Tuning a helical minibinder against an Actinomadura Ig-like protein

The starting design is a helical minibinder of 82 residues, and the prediction finds no reliable way to seat it on its target, an Ig-like domain-containing protein from Actinomadura. Every structure and binding verdict here is computed, and none is measured.

Target sequence: MRSLTALFLLLCAACTSHDPPKAAQPKPGPCESGDVTLTARRGERPPPLCLTVGAVLRVVAEPSSRQPWSPLTSTDEQVLSCVSRPGSEGTITATCTARRPGRATVATVTAPFPGDPRGPAQFRWTRQIEVVAHGRA

Starting binder sequence: QVYDDDEQLNKKIVKVLEKIHKALKEFKGSKGKSARARLRRELERRLRELREFLKEAKKRGQPDQVPALKYKIKKTIKEINQ

Here is the predicted structure of the unmutated complex.
Amino acid sequence: MRSLTALFLLLCAACTSHDPPKAAQPKPGPCESGDVTLTARRGERPPPLCLTVGAVLRVVAEPSSRQPWSPLTSTDEQVLSCVSRPGSEGTITATCTARRPGRATVATVTAPFPGDPRGPAQFRWTRQIEVVAHGRA
Amino acid sequence: QVYDDDEQLNKKIVKVLEKIHKALKEFKGSKGKSARARLRRELERRLRELREFLKEAKKRGQPDQVPALKYKIKKTIKEINQ
Repeated sequence: MRSLTALFLLLCAACTSHDPPKAAQPKPGPCESGDVTLTARRGERPPPLCLTVGAVLRVVAEPSSRQPWSPLTSTDEQVLSCVSRPGSEGTITATCTARRPGRATVATVTAPFPGDPRGPAQFRWTRQIEVVAHGRA
Repeated sequence: QVYDDDEQLNKKIVKVLEKIHKALKEFKGSKGKSARARLRRELERRLRELREFLKEAKKRGQPDQVPALKYKIKKTIKEINQ
């Protein structure tokens, strides 16, 4: 049986890890266990982030005064619970707590072009978050 | 045209859209053929600016900005022809 891990580590979050006796899966960087701060930037497509249960993720969106960022949402609040606060210049600051193992996607978007509130959002920022239990490390 | 970062590009797009909004209001309210012709030429100039912004957004690999610009270009053309 051939390993599926080799080249995918460079290309995408879907790469498989190669850890020992288990099926190969992509090996993300080490999971973060403390406080992590990220900046949400226009046009950025960051790779998935791994957190351990109890970790705190802070997301600060860059300024967007004419098109404010929306509150950060989580697709699964039981895995990753987020609270957002608006700031000056259309920023947001969100604090997310990793509560239990699983996956959640966090997302925010800028408002549409001024004068066209029903138009499409212009910039979307998302990140996949994988939450793992403590214990095996 | 060269833009330093995505925020600078977005600010310029918003300024052009504000000029388009103002010109469309004047165009729809104008009663003279000369005024309408002048405003149509201004709107066509602004559409060319939007098309240049669209080319820049495509070059930068901005997948969200591209559909937003396409939407505004199509909407503006539709409103000129109403």

Each trial makes one or more substitutions in the running best, initially the starting design, and is compared with it.

What happens when Y71Q replaces an aromatic ring in the binder's helix 3 with a polar amide? Result: the calculation disfavors it. Neither version has a dependable placement on the target, so contacts cannot explain the difference. Y71 stays.

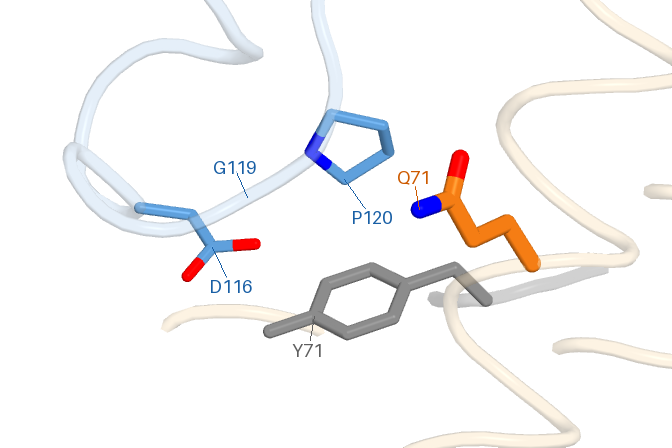
Y71Q is shown with target D116, G119 and P120, with the old side chain gray, the new one orange and target residues blue. These views use one predicted model apiece and draw its polar contacts as dashes; the discussion ignores those that don't recur across predictions.

How does N10D, which adds a negative charge to helix 1, fare? Result: it is predicted to weaken binding. The binder again lacks a settled position before and after, leaving no interaction to blame. The starting design remains the running best.

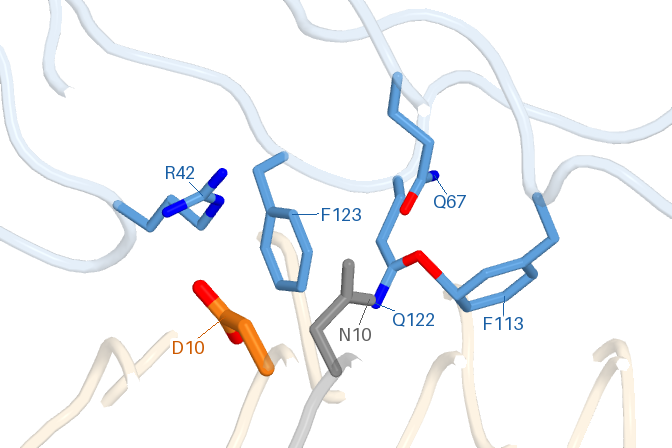
N10D is shown with target R42, Q67, F113, Q122 and F123.

What does P67A, a proline to alanine substitution in helix 3, do? Result: predicted affinity rises sharply. The binder now takes a well-defined position, with its A67 just grazing target P120. So small a contact hardly accounts for the gain. Proline lacks a backbone NH and can distort a helix, so alanine plausibly lets this stretch adopt a shape that fits the target. P67A is carried forward.

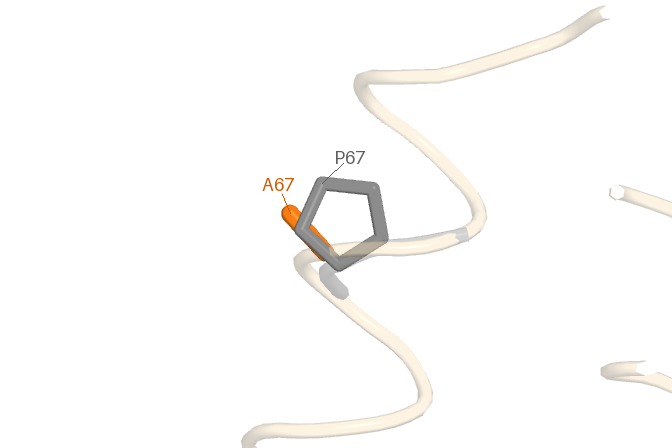
P67A is shown alone, with no target residue close enough to draw.

What follows when I13L swaps one helix 1 hydrophobe for its isomer? Result: the variant comes out behind in the prediction. Binder I13 rests against target F113, whereas leucine only brushes target Q122 and F123. Other contacts rearrange too: binder N10 loses a hydrogen bond to target Q67, and V14 leaves target P114, although new contacts form with target R42, R66 and D116. Side-chain shape seems to matter beside F113, beyond hydrophobicity alone. I13 stays.

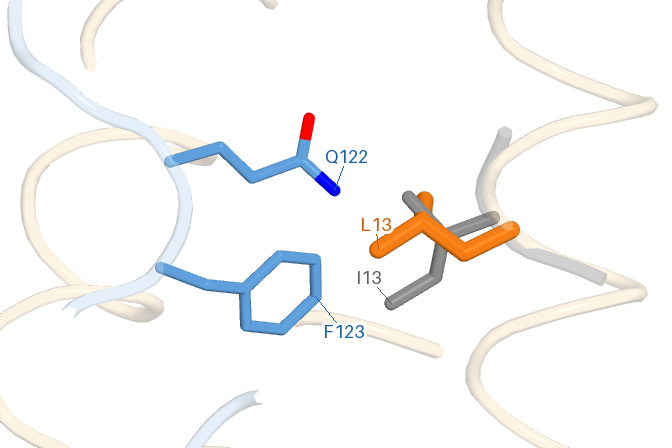
I13L is shown with target Q122 and F123, with the old binder laid onto the new pose.

How does Q65D, a shorter and acidic side chain in helix 3, compare? Result: it is strongly disfavored by the calculation. Binder Q65 lies against target Q122 and F123 and hydrogen-bonds to Q122, including a backbone-to-backbone link. With aspartate, the whole binder loses its defined placement. Glutamine's reach and neutral amide probably support a close fit that a short, charged group cannot. Q65 is retained.

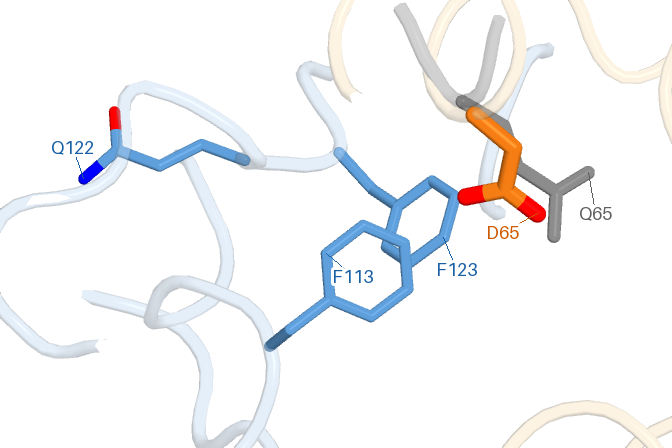
Q65D is shown with target F113, Q122 and F123.

What about E18Q in helix 1, Q62L in the loop before helix 3, and Q65S together? Result: predicted affinity falls steeply. In the running best, binder E18 forms a salt bridge with target R66, Q62 leans on target F123, and Q65 bonds to target Q122. The variant cannot be placed reliably. This echoes Q65D, but removing the charge at position 18 or changing the loop could also contribute. None is kept.

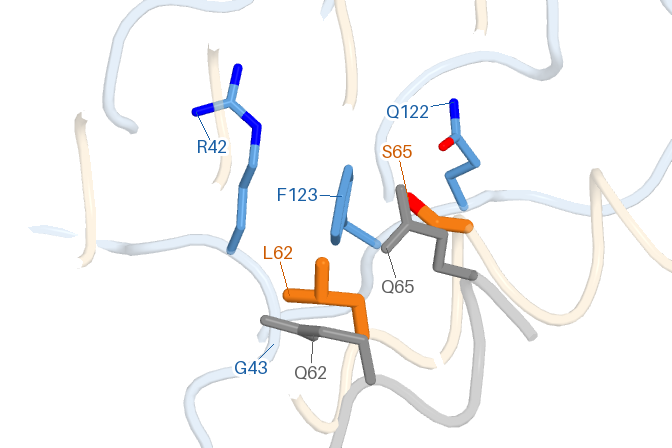
Q65S and Q62L are shown with target R42, G43, Q122 and F123, with the variant laid onto the earlier design's pose.

What happens when V14Y puts a large aromatic residue on helix 1? Result: it is expected to enhance affinity. Valine contacts only target P114. Tyrosine keeps that contact, extends to target R66 and Q67, and hydrogen-bonds to Q67. A broad ring with a polar tip appears to suit this mix of proline and long polar side chains. Binder K72 also settles against target D116. The gain comes despite losses that include binder D64's salt bridge to target R45 and Y71's hydrogen bond to target D116. V14Y joins the running best.

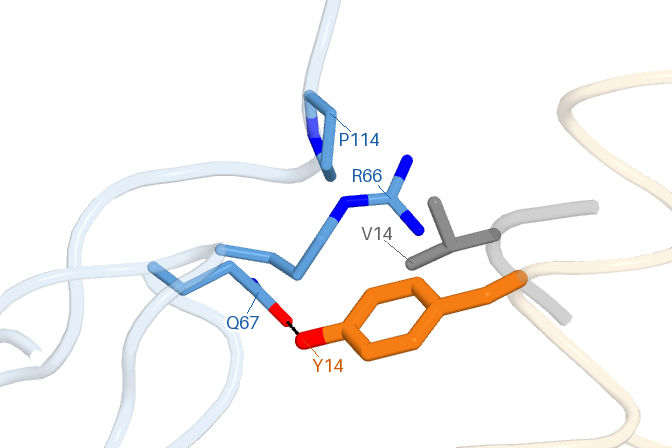
V14Y is shown with target R66, Q67 and P114.

How do E7Y in helix 1, Q62L in the loop and D64E in helix 3 act in combination? Result: they are predicted to weaken binding greatly. Binder Y7 gains a contact with target R42, L62 skims target R45 instead of G43 and F123, and E64 keeps the salt bridge to target R124 while pressing against Q122 and R124. However, binder I13 leaves target F113, Y14 loses its hydrogen bond to target Q67, and Q65 loses its backbone bond to target Q122. New contacts apparently fail to make up for these central ones, though no single substitution can be blamed. The set is dropped.

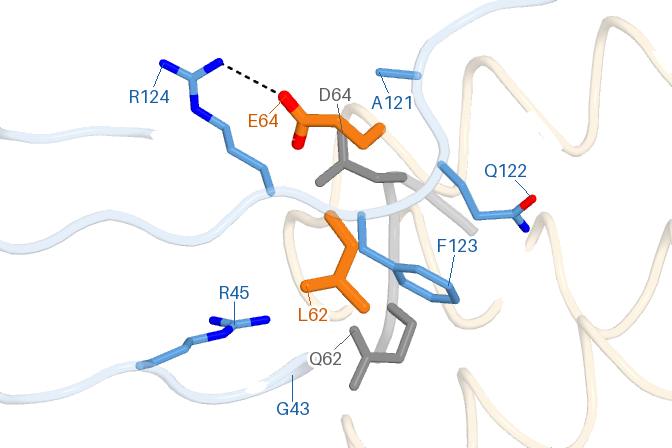
D64E and Q62L are shown with target G43, R45, A121, Q122, F123 and R124.

What comes of making A67R, Y71L and K75T, all along helix 3? Result: the variant falls far behind in the prediction. Beforehand, binder A67 sits just beside target P120, Y71 covers target D116, G119 and P120, and K75 forms a salt bridge with D116. Afterward, no trustworthy docking remains. Added bulk, the lost ring and the lost salt bridge are all possible causes. The running best is unchanged.

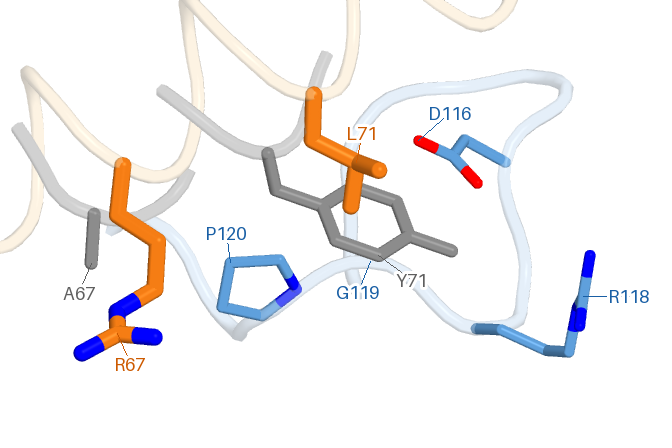
Y71L and A67R are shown with target D116, R118, G119 and P120.

How does K72I, which trades a positive charge for a hydrophobe in helix 3, turn out? Result: it is expected to reduce affinity. Both side chains contact target F113 and D116, but only lysine forms a salt bridge with D116. Binder Y71 also slips off D116, while H21 gains a hydrogen bond to it. Lysine likely fits because it offers a hydrocarbon stem to the ring and a charged tip to the acid. K72 stays.

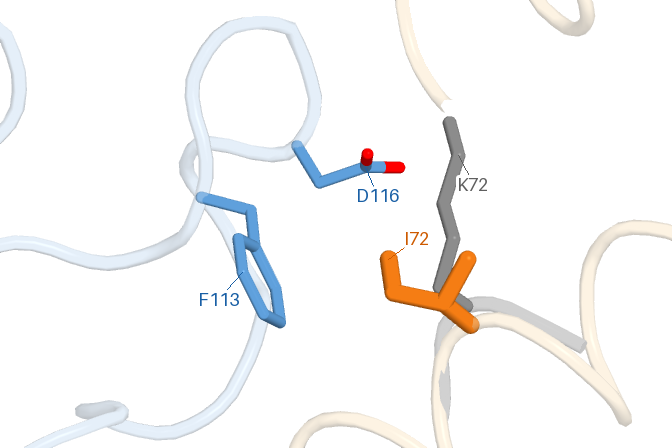
K72I is shown with target F113 and D116.

What does E18T, a short neutral residue in helix 1, do? Result: predicted affinity falls. The salt bridge to target R66 disappears, and threonine makes only glancing contact with target P114. Binder L17 and H21 gain contacts with target P114 and G115, but I13 leaves target F113, and N10 and Y14 lose their hydrogen bonds to target Q122 and Q67. An acid here may help hold helix 1 in register. E18T is discarded.

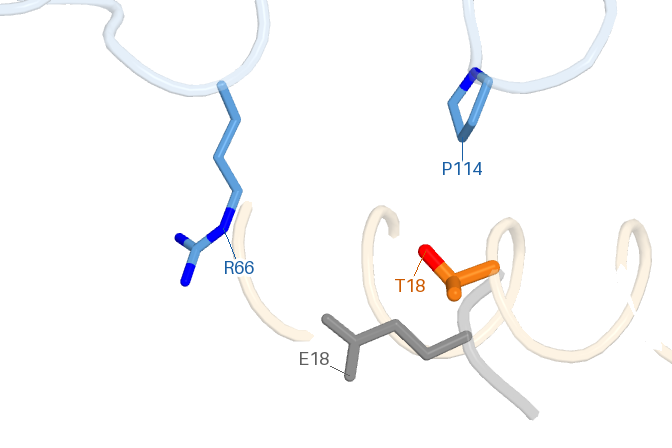
E18T is shown with target R66 and P114.

What if I13M and Y14Q in helix 1 accompany A67G in helix 3? Result: the calculation heavily disfavors the combination. Binder M13 gives up target F113 and only grazes Q122. Q14 still hydrogen-bonds to target Q67 but lacks tyrosine's snug contact with R66, Q67 and P114. G67 skims target P120 as alanine does, although glycine generally makes helices less stable. Lost packing is a reasonable suspect, but the effects cannot be separated. None is carried forward.

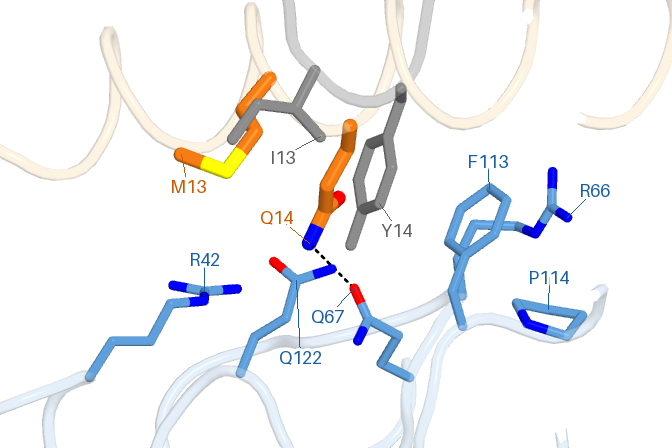
Y14Q and I13M are shown with target R42, R66, Q67, F113, P114 and Q122.

How do K12A, E18D and H21N, all in helix 1, fare together? Result: they are predicted to strengthen binding. Binder position 12 has no lasting target contact in either form. D18 preserves the salt bridge to target R66 with a shorter side chain. N21 hydrogen-bonds to the backbone of target P114, where histidine had no stable contact. That bond is an appealing explanation, but no variant tests it alone. All three substitutions enter the running best.

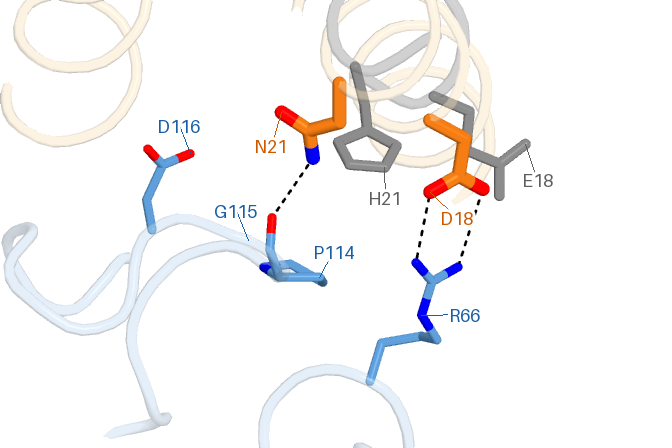
H21N and E18D are shown with target R66, P114, G115 and D116.

What is the effect of N10K and D18E in helix 1 with L69E in helix 3? Result: a large drop in affinity is predicted. Binder K10 exchanges asparagine's hydrogen bond to target Q122 for one to the backbone of target R42, and lies against R42 and F123. E18 keeps the salt bridge to target R66. E69 loses leucine's contact with target F113, and binder D64 gains a salt bridge to target R45. Replacing a hydrophobe beside F113 with a charge looks costly, though that change is not isolated. The running best stands.

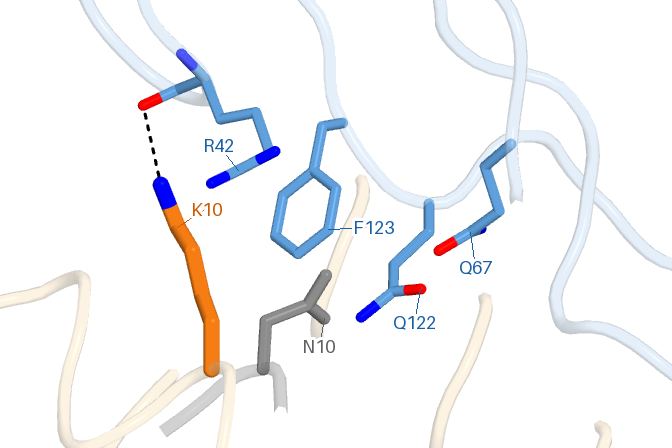
N10K is shown with target R42, Q67, Q122 and F123.

Where do E7A and Y14Q in helix 1, plus Q62Y in the loop, leave the design? Result: it comes out behind in the prediction. Binder A7 loses a faint contact with target R42, while Y62 sits more firmly against target G43 and F123. Q14 still touches target R66 and bonds to Q67 but no longer covers P114, and binder N10 loses its hydrogen bond to target Q122. Both trials containing Y14Q suggest that the ring contributes beyond its hydrogen bond, although neither isolates it. These substitutions are left out.

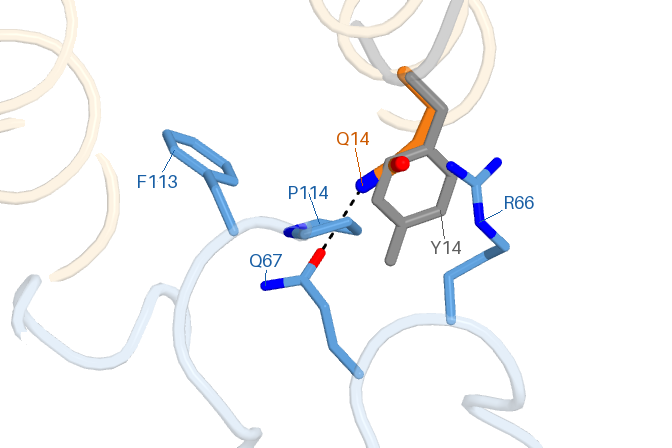
Y14Q is shown with target R66, Q67, F113 and P114.

What happens with E7I and I13D in helix 1 and P63V at the start of helix 3? Result: the set is expected to reduce affinity substantially. Binder I7 and V63 lose light contacts with target R42 and R45, respectively. D13 abandons target F113 and hydrogen-bonds to target Q122, while binder N10 and Q65 each lose a hydrogen bond to that residue. Aspartate may displace Q122's other partners while leaving F113 less covered, but the accompanying substitutions could matter too. The set is not kept.

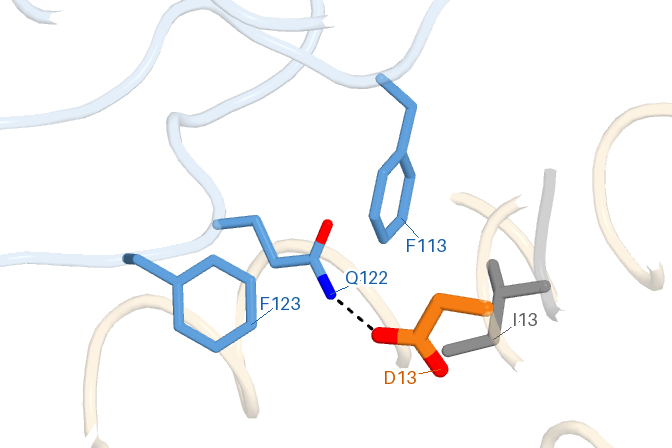
I13D is shown with target F113, Q122 and F123.

How do P63D, Y71S and K72N, all in helix 3, compare with the running best? Result: they are strongly disfavored by the calculation. Binder P63 only brushes target R45, but Y71 lies across target D116, G119 and P120, and K72 contacts target F113 and pairs with D116. The variant has no reliable placement. Shortening both side chains that face D116 plausibly removes an anchor, although P63D may share responsibility. None is adopted.

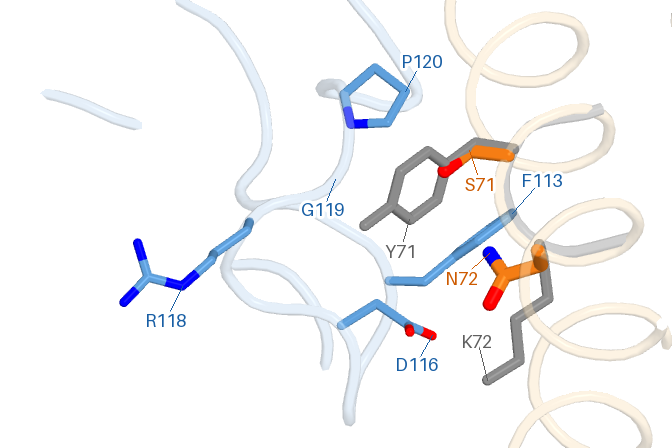
Y71S and K72N are shown with target F113, D116, R118, G119 and P120, with the variant laid onto the earlier design's pose.

The overall best design carries K12A, V14Y, E18D, H21N and P67A. It comes out far ahead of the starting design in the prediction and has a confidently modelled interface.

Final binder sequence: QVYDDDEQLNKAIYKVLDKINKALKEFKGSKGKSARARLRRELERRLRELREFLKEAKKRGQPDQVAALKYKIKKTIKEINQ

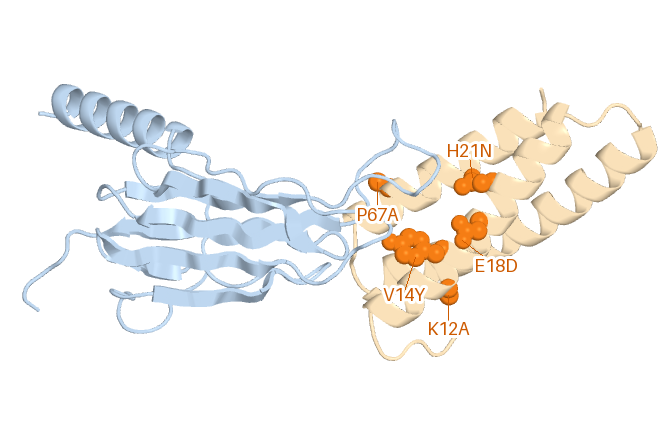
The final complex is shown with the target pale blue, the binder pale orange and the side chains that differ from the start as orange spheres.

The predictions favor a binder that uses helices 1 and 3 to grip the target's loop from F113 to Q122 and reach the nearby R66 and Q67. Target F113 is surrounded by binder I13, L17, A68, L69 and the stem of K72, so this patch appears to want nonpolar surfaces, with isoleucine preferred at position 13. Tyrosine at binder position 14 spans target R66, Q67 and P114, while Y71 covers target D116, G119 and P120.

Around that center, the favored design matches charges: binder D18 meets target R66, D64 meets target R124, and K72 and K75 meet target D116. Neutral amides supply hydrogen bonds, from binder N10 and Q65 to target Q122 and from N21 to the backbone of target P114. Some of these roles rest on modelled contacts or combined substitutions only.

The calculations favor alanine over proline at binder position 67. They argue against shortening Q65, neutralizing position 18 or 72, and giving up either tyrosine. More tentatively, they discourage putting acids in place of the hydrophobes beside target F113, or gaining contacts at the rim at the expense of those in the center.